User: How can a small helical protein cover a patch of exposed aromatic side chains while accommodating the charged groups around it? The target is a ribbon-helix-helix domain-containing protein from Afipia.

Its sequence is: MVSSTKSLIIQRSIAVAGRKTSVSMEQPFWDALKEIAHAHNQSLARIVTRIKEDREDSNLSSEVRLFVFDYFFHKKHAREDNRIQKILLAT

The starting 90-residue minibinder is: SEEERALQELYALVEELKRMVHDESPPQETAAVFAELKEARKEFEAMGPSPEGQEHLAVIDRFIKLMRSYIPAQLELERERSGEGREARQ

The two are predicted to dock like this:
């Protein structure tokens, strides 16, 4: 079972609250997250840190994927919009 | 309207898929719902939607692109874990 899966999923180490934390996502999710970071003049590490702070002890990769989805795919729930703003505007 | 109802159905499928990805549902189950989304998108496009509807199609297509990368990757990961005896991810 040779590892085509590893080429489809990209693992990055991100400094989150002073500790290196692994995040594994498909390249289009990384590209989308980079787009968000650029649009808001923030680093990937800062955004991922805020996401982890918002949902402690959750699976971080899953939370980052959800954040990408919520950012780009207009949700009708105001509560999710507030979370996006909290994460991006917490500077 | 008929277009508005079709959009509601599309976004309902998108929301279900987002939940399944977040919950790490079995990728075979996720793939089945994704097939429903692709069919609904095809039907919506065939309706000849308004300019507003076309903007929503662009959003849906971007979501589909993410799902097209996610589902095969998760299927291969599941196959690898089953063959190697590794524990499932949370």

Advisor: The binder's first and third helices lie against the site, which includes the target's Phe29, Phe69, Phe72 and Phe73 and the acidic Glu26, Glu63 and Asp70. All structures and outcomes here are computed, not measured. Each step mutates the baseline, the best design so far.

User: Does arginine 62 to threonine, in the binder's third helix, reduce predicted affinity?

Advisor: No, it raises it, and becomes the baseline. Arginine pairs with the target's Glu35 and touches Phe72 and Phe73; threonine keeps only Phe72. The binder's Tyr11 and Val14 now reach Phe73, so the shorter residue may let the first helix settle closer.

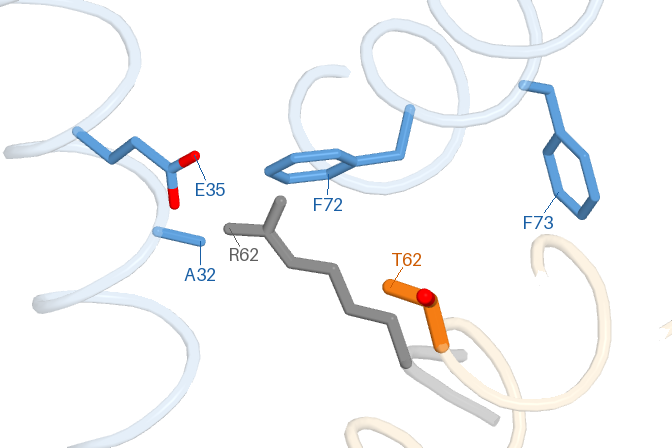
Arginine 62 to threonine, with the old side chain gray, the new orange, and target residues including Glu35, Phe72 and Phe73 blue. The close-ups each come from a single predicted structure, whose polar contacts are dashed; the text counts only contacts that most of the models share.

User: Would serine 69 to alanine, in the same helix, compromise the hold?

Advisor: Unlikely; the predicted hold is about the same, so the baseline stands. Alanine loses the target's Glu26 but keeps Pro28, suggesting the hydroxyl adds little.

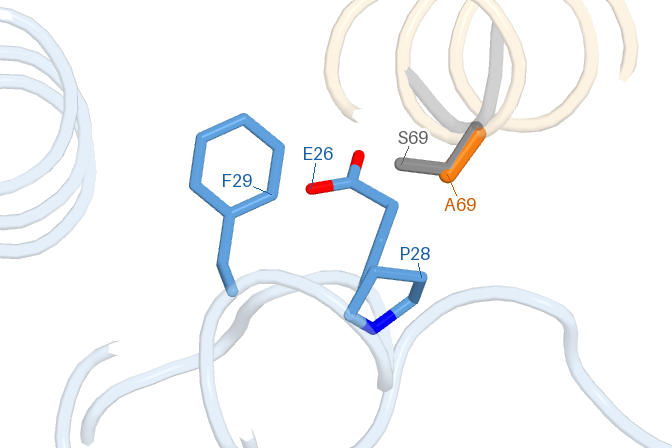
Serine 69 to alanine, near the target's Glu26 and Pro28.

User: True or false: serine 69 to threonine with glutamate 76 to isoleucine costs binding.

Advisor: True, predicted binding falls sharply. Originally serine meets the target's Glu26 and Pro28, and glutamate grazes Lys6. The variant has no reliable placement, and neither mutation can be singled out.

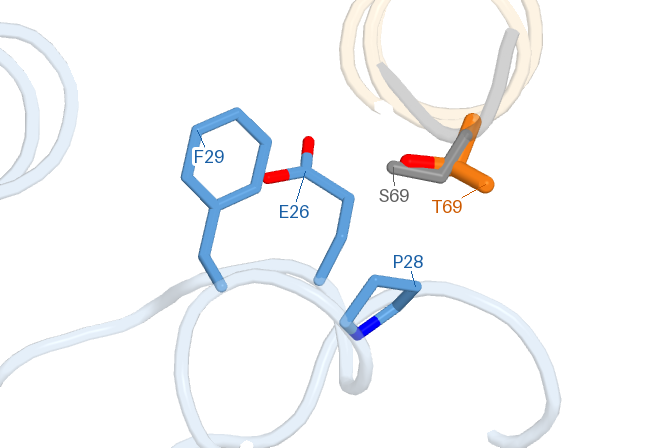
Serine 69 to threonine, near the target's Glu26, Pro28 and Phe29.

User: Does serine 69 to histidine retain less affinity than the baseline?

Advisor: Yes, less is predicted. Like alanine, histidine keeps the target's Pro28 and loses Glu26, so its bulk is the likelier problem.

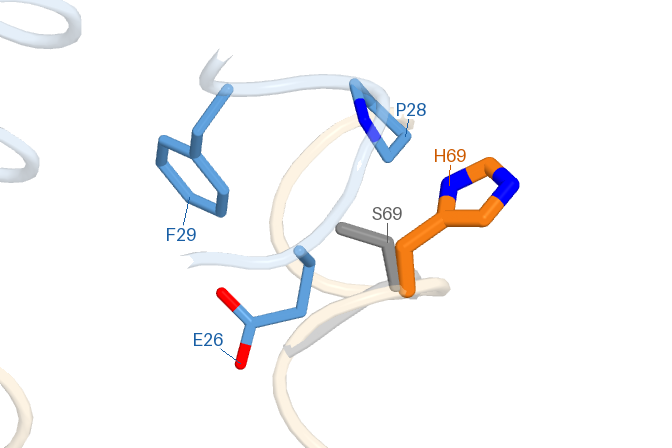
Serine 69 to histidine, beside the target's Glu26 and Pro28.

User: Would leucine 66 to phenylalanine, also in the third helix, be preferred?

Advisor: No, the baseline is predicted to bind better. The ring keeps leucine's contacts with the target's Pro28, Phe29 and Phe69 and adds Ala32, Val68 and Phe72. However, the binder's Thr62 loses Phe72, so the ring may displace its neighbor.

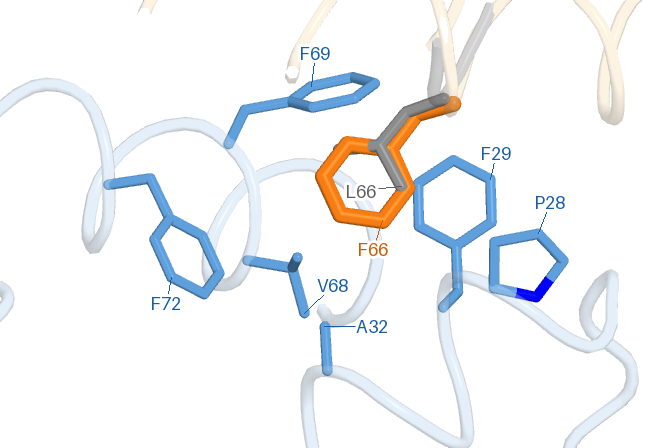
Leucine 66 to phenylalanine, among target residues including Phe29, Phe69 and Phe72.

User: Does alanine 73 to leucine, farther along that helix, reduce affinity?

Advisor: Yes, by a large predicted margin. Alanine nestles against the target's Leu8, Ile9 and Glu26. Leucine loses Leu8, and the binder's Tyr70 and Phe63 each lose a contact, as though the helix is pushed outward.

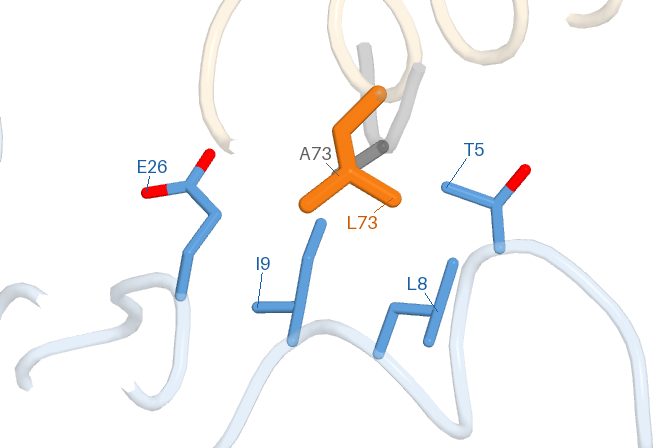
Alanine 73 to leucine, facing the target's Leu8, Ile9 and Glu26.

User: Would glutamate 76 to leucine with glutamate 80 to tyrosine compromise the hold?

Advisor: Yes, the modelled hold weakens. Leucine reaches the target's Thr5 and Leu8, where glutamate only brushes Lys6. Tyrosine gives up the hydrogen bond from the binder's Glu80 to Thr5. The added packing may not repay that loss.

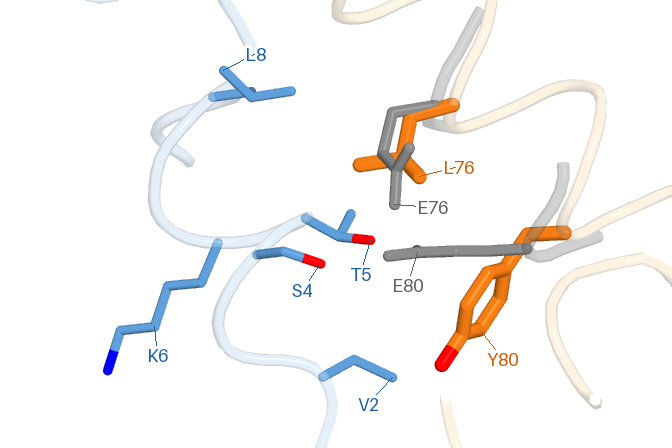
Glutamate 76 to leucine and glutamate 80 to tyrosine, near the target's Thr5, Lys6 and Leu8.

User: True or false: lysine 18 to arginine, in the first helix, with alanine 73 to isoleucine costs binding.

Advisor: True, the predicted loss is large. Arginine keeps the salt bridge to the target's Asp70 but leaves Phe69. Isoleucine keeps alanine's partners, yet the binder's Tyr70 again loses the target's Glu26. Crowding is plausible, though either mutation could contribute.

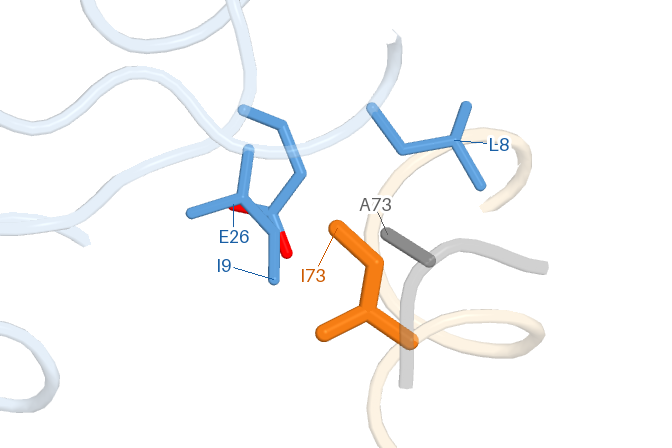
Alanine 73 to isoleucine, against the target's Leu8, Ile9 and Glu26.

User: Does alanine 73 to methionine retain less affinity?

Advisor: Yes, far less is predicted. Alanine's fit against the target's Leu8, Ile9 and Glu26 gives way to no dependable docking. Even a flexible side chain seems too large here.

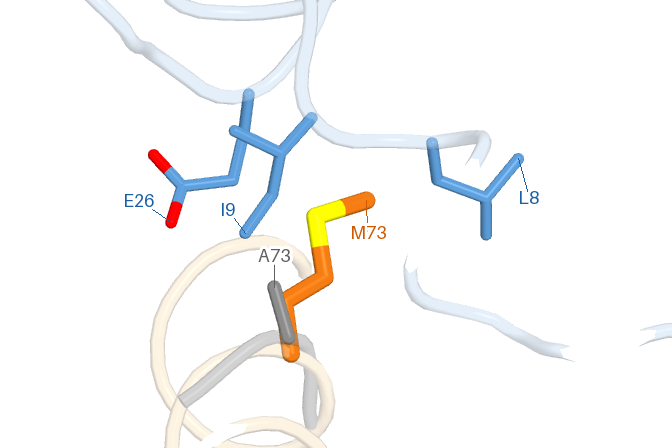
Alanine 73 to methionine, with the target's Leu8, Ile9 and Glu26.

User: Would histidine 22 to threonine, in the first helix, be preferred?

Advisor: No, the baseline is expected to bind far better. Histidine hydrogen-bonds to the target's Glu63 and rests on Leu66. Threonine only skims them, probably being too short.

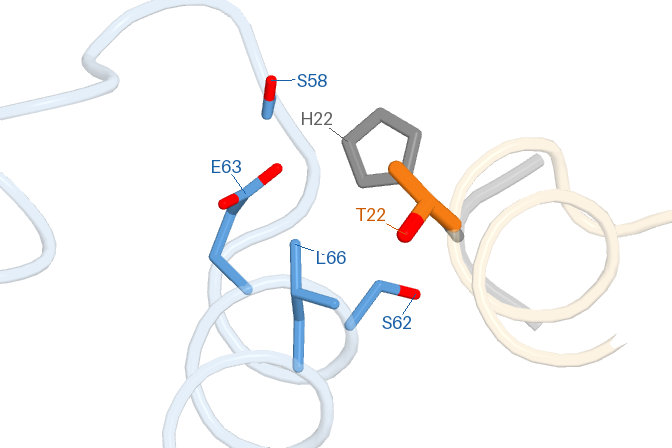
Histidine 22 to threonine, near the target's Ser62, Glu63 and Leu66.

User: Does valine 21 to methionine, next door, reduce affinity?

Advisor: Yes, predicted affinity drops. Both residues lie against the target's Arg65 and Phe69, so the contacts do not explain it.

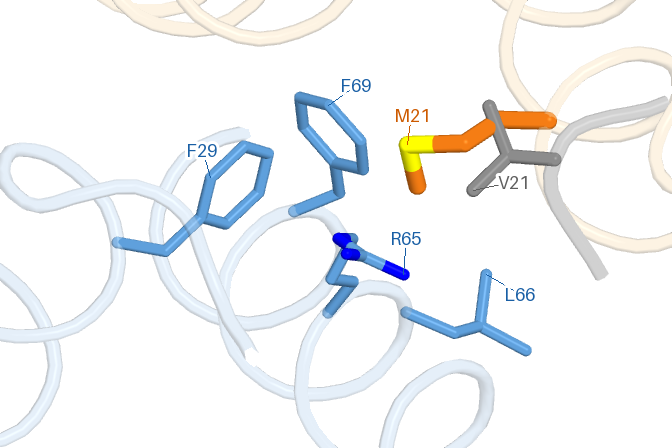
Valine 21 to methionine, beside the target's Arg65 and Phe69.

User: Would glutamate 24 to isoleucine, in the following loop, compromise the hold?

Advisor: Yes, a weaker hold is predicted. Glutamate lightly touches the target's Asn59 and Ser62, isoleucine only Ser62, and the binder's Phe63 loses the target's Phe73. This polar edge probably offers a hydrocarbon little to bury.

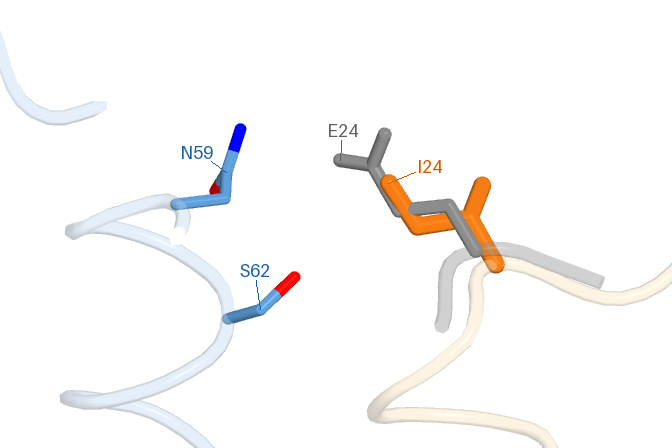
Glutamate 24 to isoleucine, near the target's Asn59 and Ser62.

User: True or false: histidine 22 to arginine costs binding.

Advisor: False; it gains predicted binding and becomes the baseline. Arginine stays on the target's Leu66 and replaces the hydrogen bond to Glu63 with a salt bridge. That apparently outweighs the like charges of the target's nearby Arg55 and Arg83.

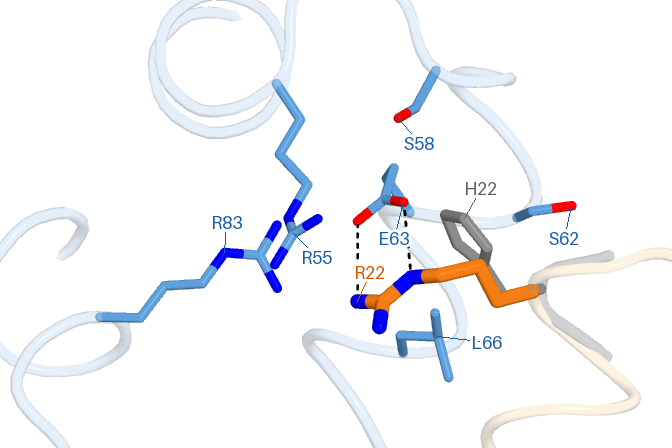
Histidine 22 to arginine, among target residues including Arg55, Glu63, Leu66 and Arg83.

User: Does glutamine 74 to valine with glutamate 76 to arginine, both in the third helix, retain less affinity?

Advisor: Yes, much less, as modelled. Valine loses glutamine's light touches on the target's Ile9, Glu26 and Arg65. Arginine trades Thr5 for Leu8 and a hydrogen bond to the Lys6 backbone. These changes do not clearly explain so large a drop.

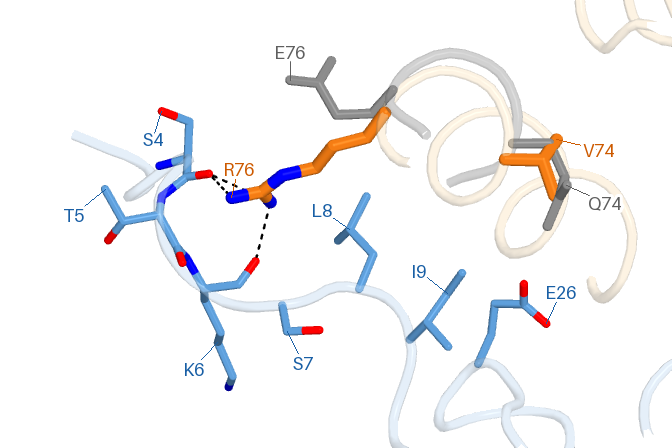
Glutamine 74 to valine and glutamate 76 to arginine, near the target's Lys6, Leu8, Ile9 and Glu26.

User: Would lysine 18 to leucine be preferred?

Advisor: No, the baseline is far ahead in predicted binding. Lysine lies on the target's Leu66 and pairs with Asp70. Leucine touches Phe69 instead and cannot form that salt bridge, whose loss probably matters.

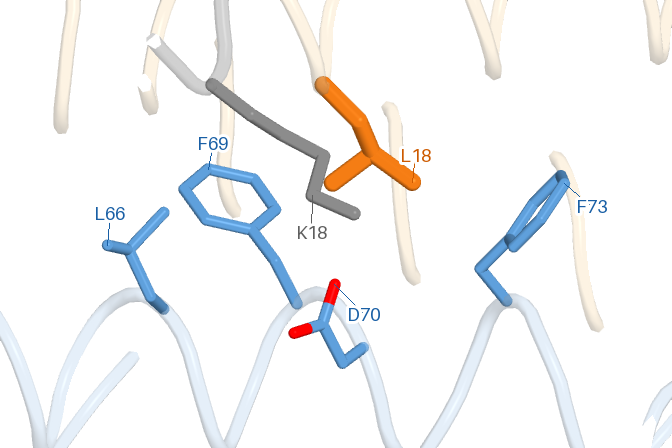
Lysine 18 to leucine, near the target's Leu66, Phe69 and Asp70.

User: Does glutamate 15 to aspartate with methionine 67 to lysine reduce affinity?

Advisor: Yes, steeply in the prediction, leaving no trustworthy placement. The first-helix glutamate has no stable target contact, while the third-helix methionine covers the target's Phe69. Putting charge against that ring is the likelier cause, though it is not isolated.

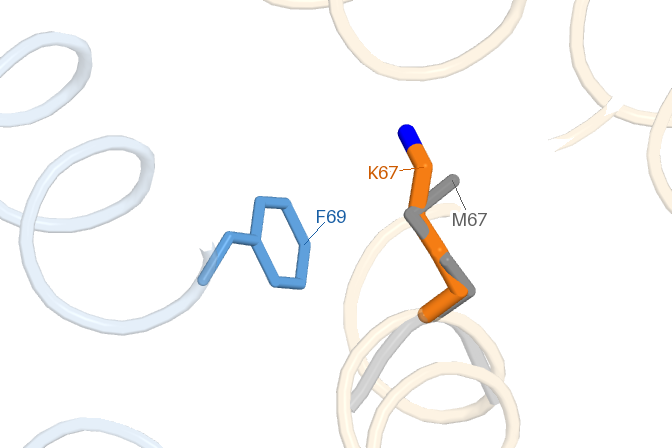
Methionine 67 to lysine, beside the target's Phe69.

User: Would proline 51 to glutamate, early in the third helix, compromise the hold?

Advisor: Unlikely; the predicted hold barely changes, and the baseline stays. Neither residue consistently reaches the target.

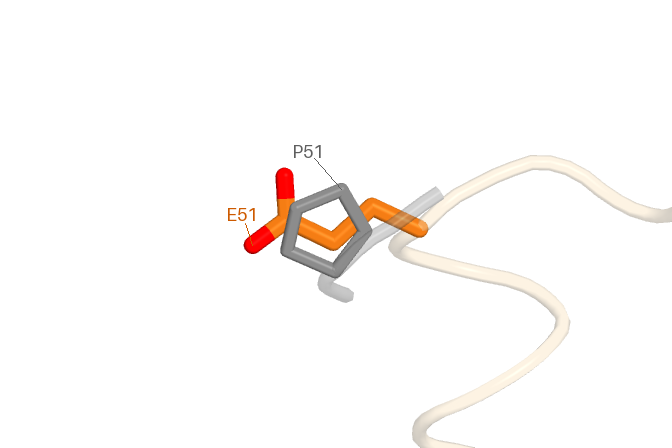
Proline 51 to glutamate, with no target residue close enough to draw.

User: True or false: phenylalanine 63 to leucine, in the same helix, costs binding.

Advisor: True, predicted binding declines. The ring spans the target's Phe69 and Phe73, while leucine reaches only Phe69. The binder's Val21 also loses its contacts, suggesting the smaller residue lets the helices shift.

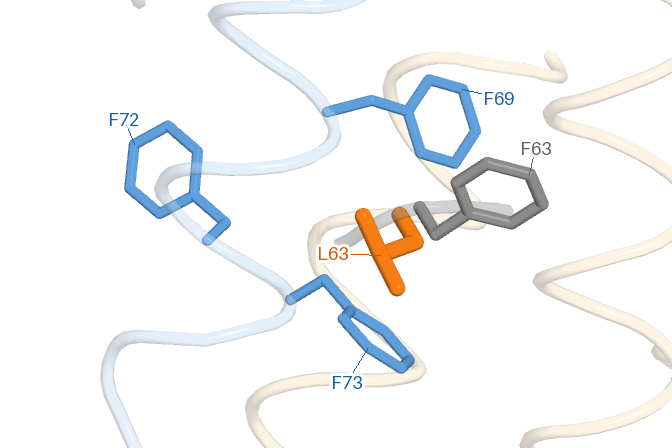
Phenylalanine 63 to leucine, facing the target's Phe69, Phe72 and Phe73.

User: Does glutamine 8 to arginine with valine 59 to proline retain less affinity?

Advisor: No, it is predicted to hold more and becomes the baseline. First-helix position 8 has no lasting target contact either way. Third-helix proline keeps valine's contacts with the target's Phe73 and Lys76 and adds His77. That may help, but neither mutation is tested alone.

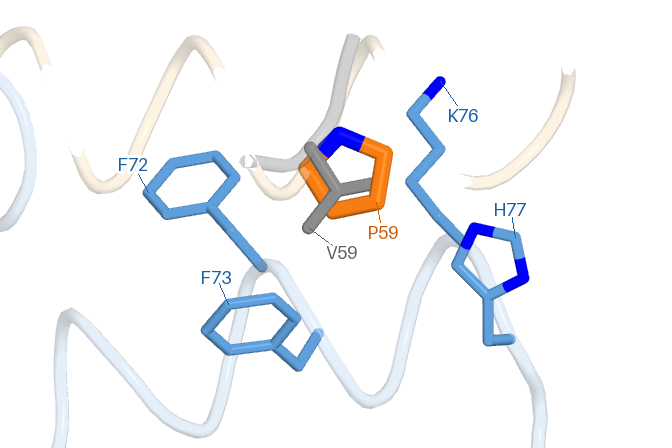
Valine 59 to proline, against the target's Phe73, Lys76 and His77.

User: Which design is best overall?

Advisor: This latest baseline, with Arg8, Arg22, Pro59 and Thr62. It has a confidently modelled interface and is predicted to bind far better than the start.

Its sequence is: SEEERALRELYALVEELKRMVRDESPPQETAAVFAELKEARKEFEAMGPSPEGQEHLAPIDTFIKLMRSYIPAQLELERERSGEGREARQ

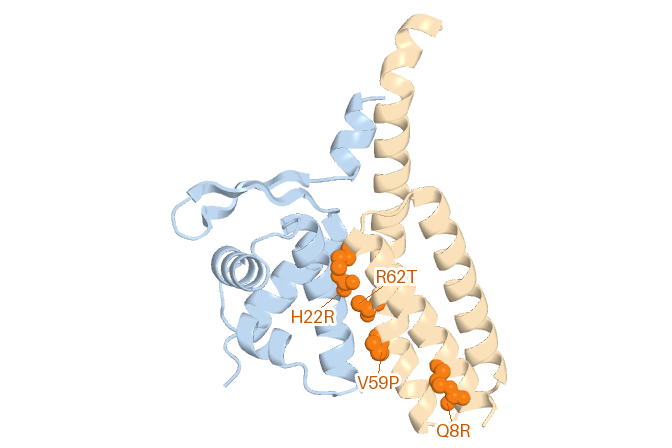
The final complex, with the target pale blue, the binder pale orange and side chains that differ from the start as orange spheres.

User: What does this target want from a binder?

Advisor: The predictions favor closely fitted hydrophobic cover. The binder's Val21, Phe63, Leu66 and Met67 surround the target's Phe69, while its Tyr11, Val14, Pro59 and Phe63 cover the target's Phe73. The binder's Tyr70 lies on Phe29, and a short threonine at 62 meets Phe72.

At the rim they favor long, positive side chains: Lys18 for the target's Asp70, and Arg22 near its Glu63, although that salt bridge is not evident in the final model. The binder's loop does better with polar Glu24, which hydrogen-bonds to the target's Asn59.

They also favor small binder residues, serine or alanine at 69 and alanine at 73. Avoid extra bulk there or at 21 and 66, shrinking 22 or 63, and removing the charge at 18.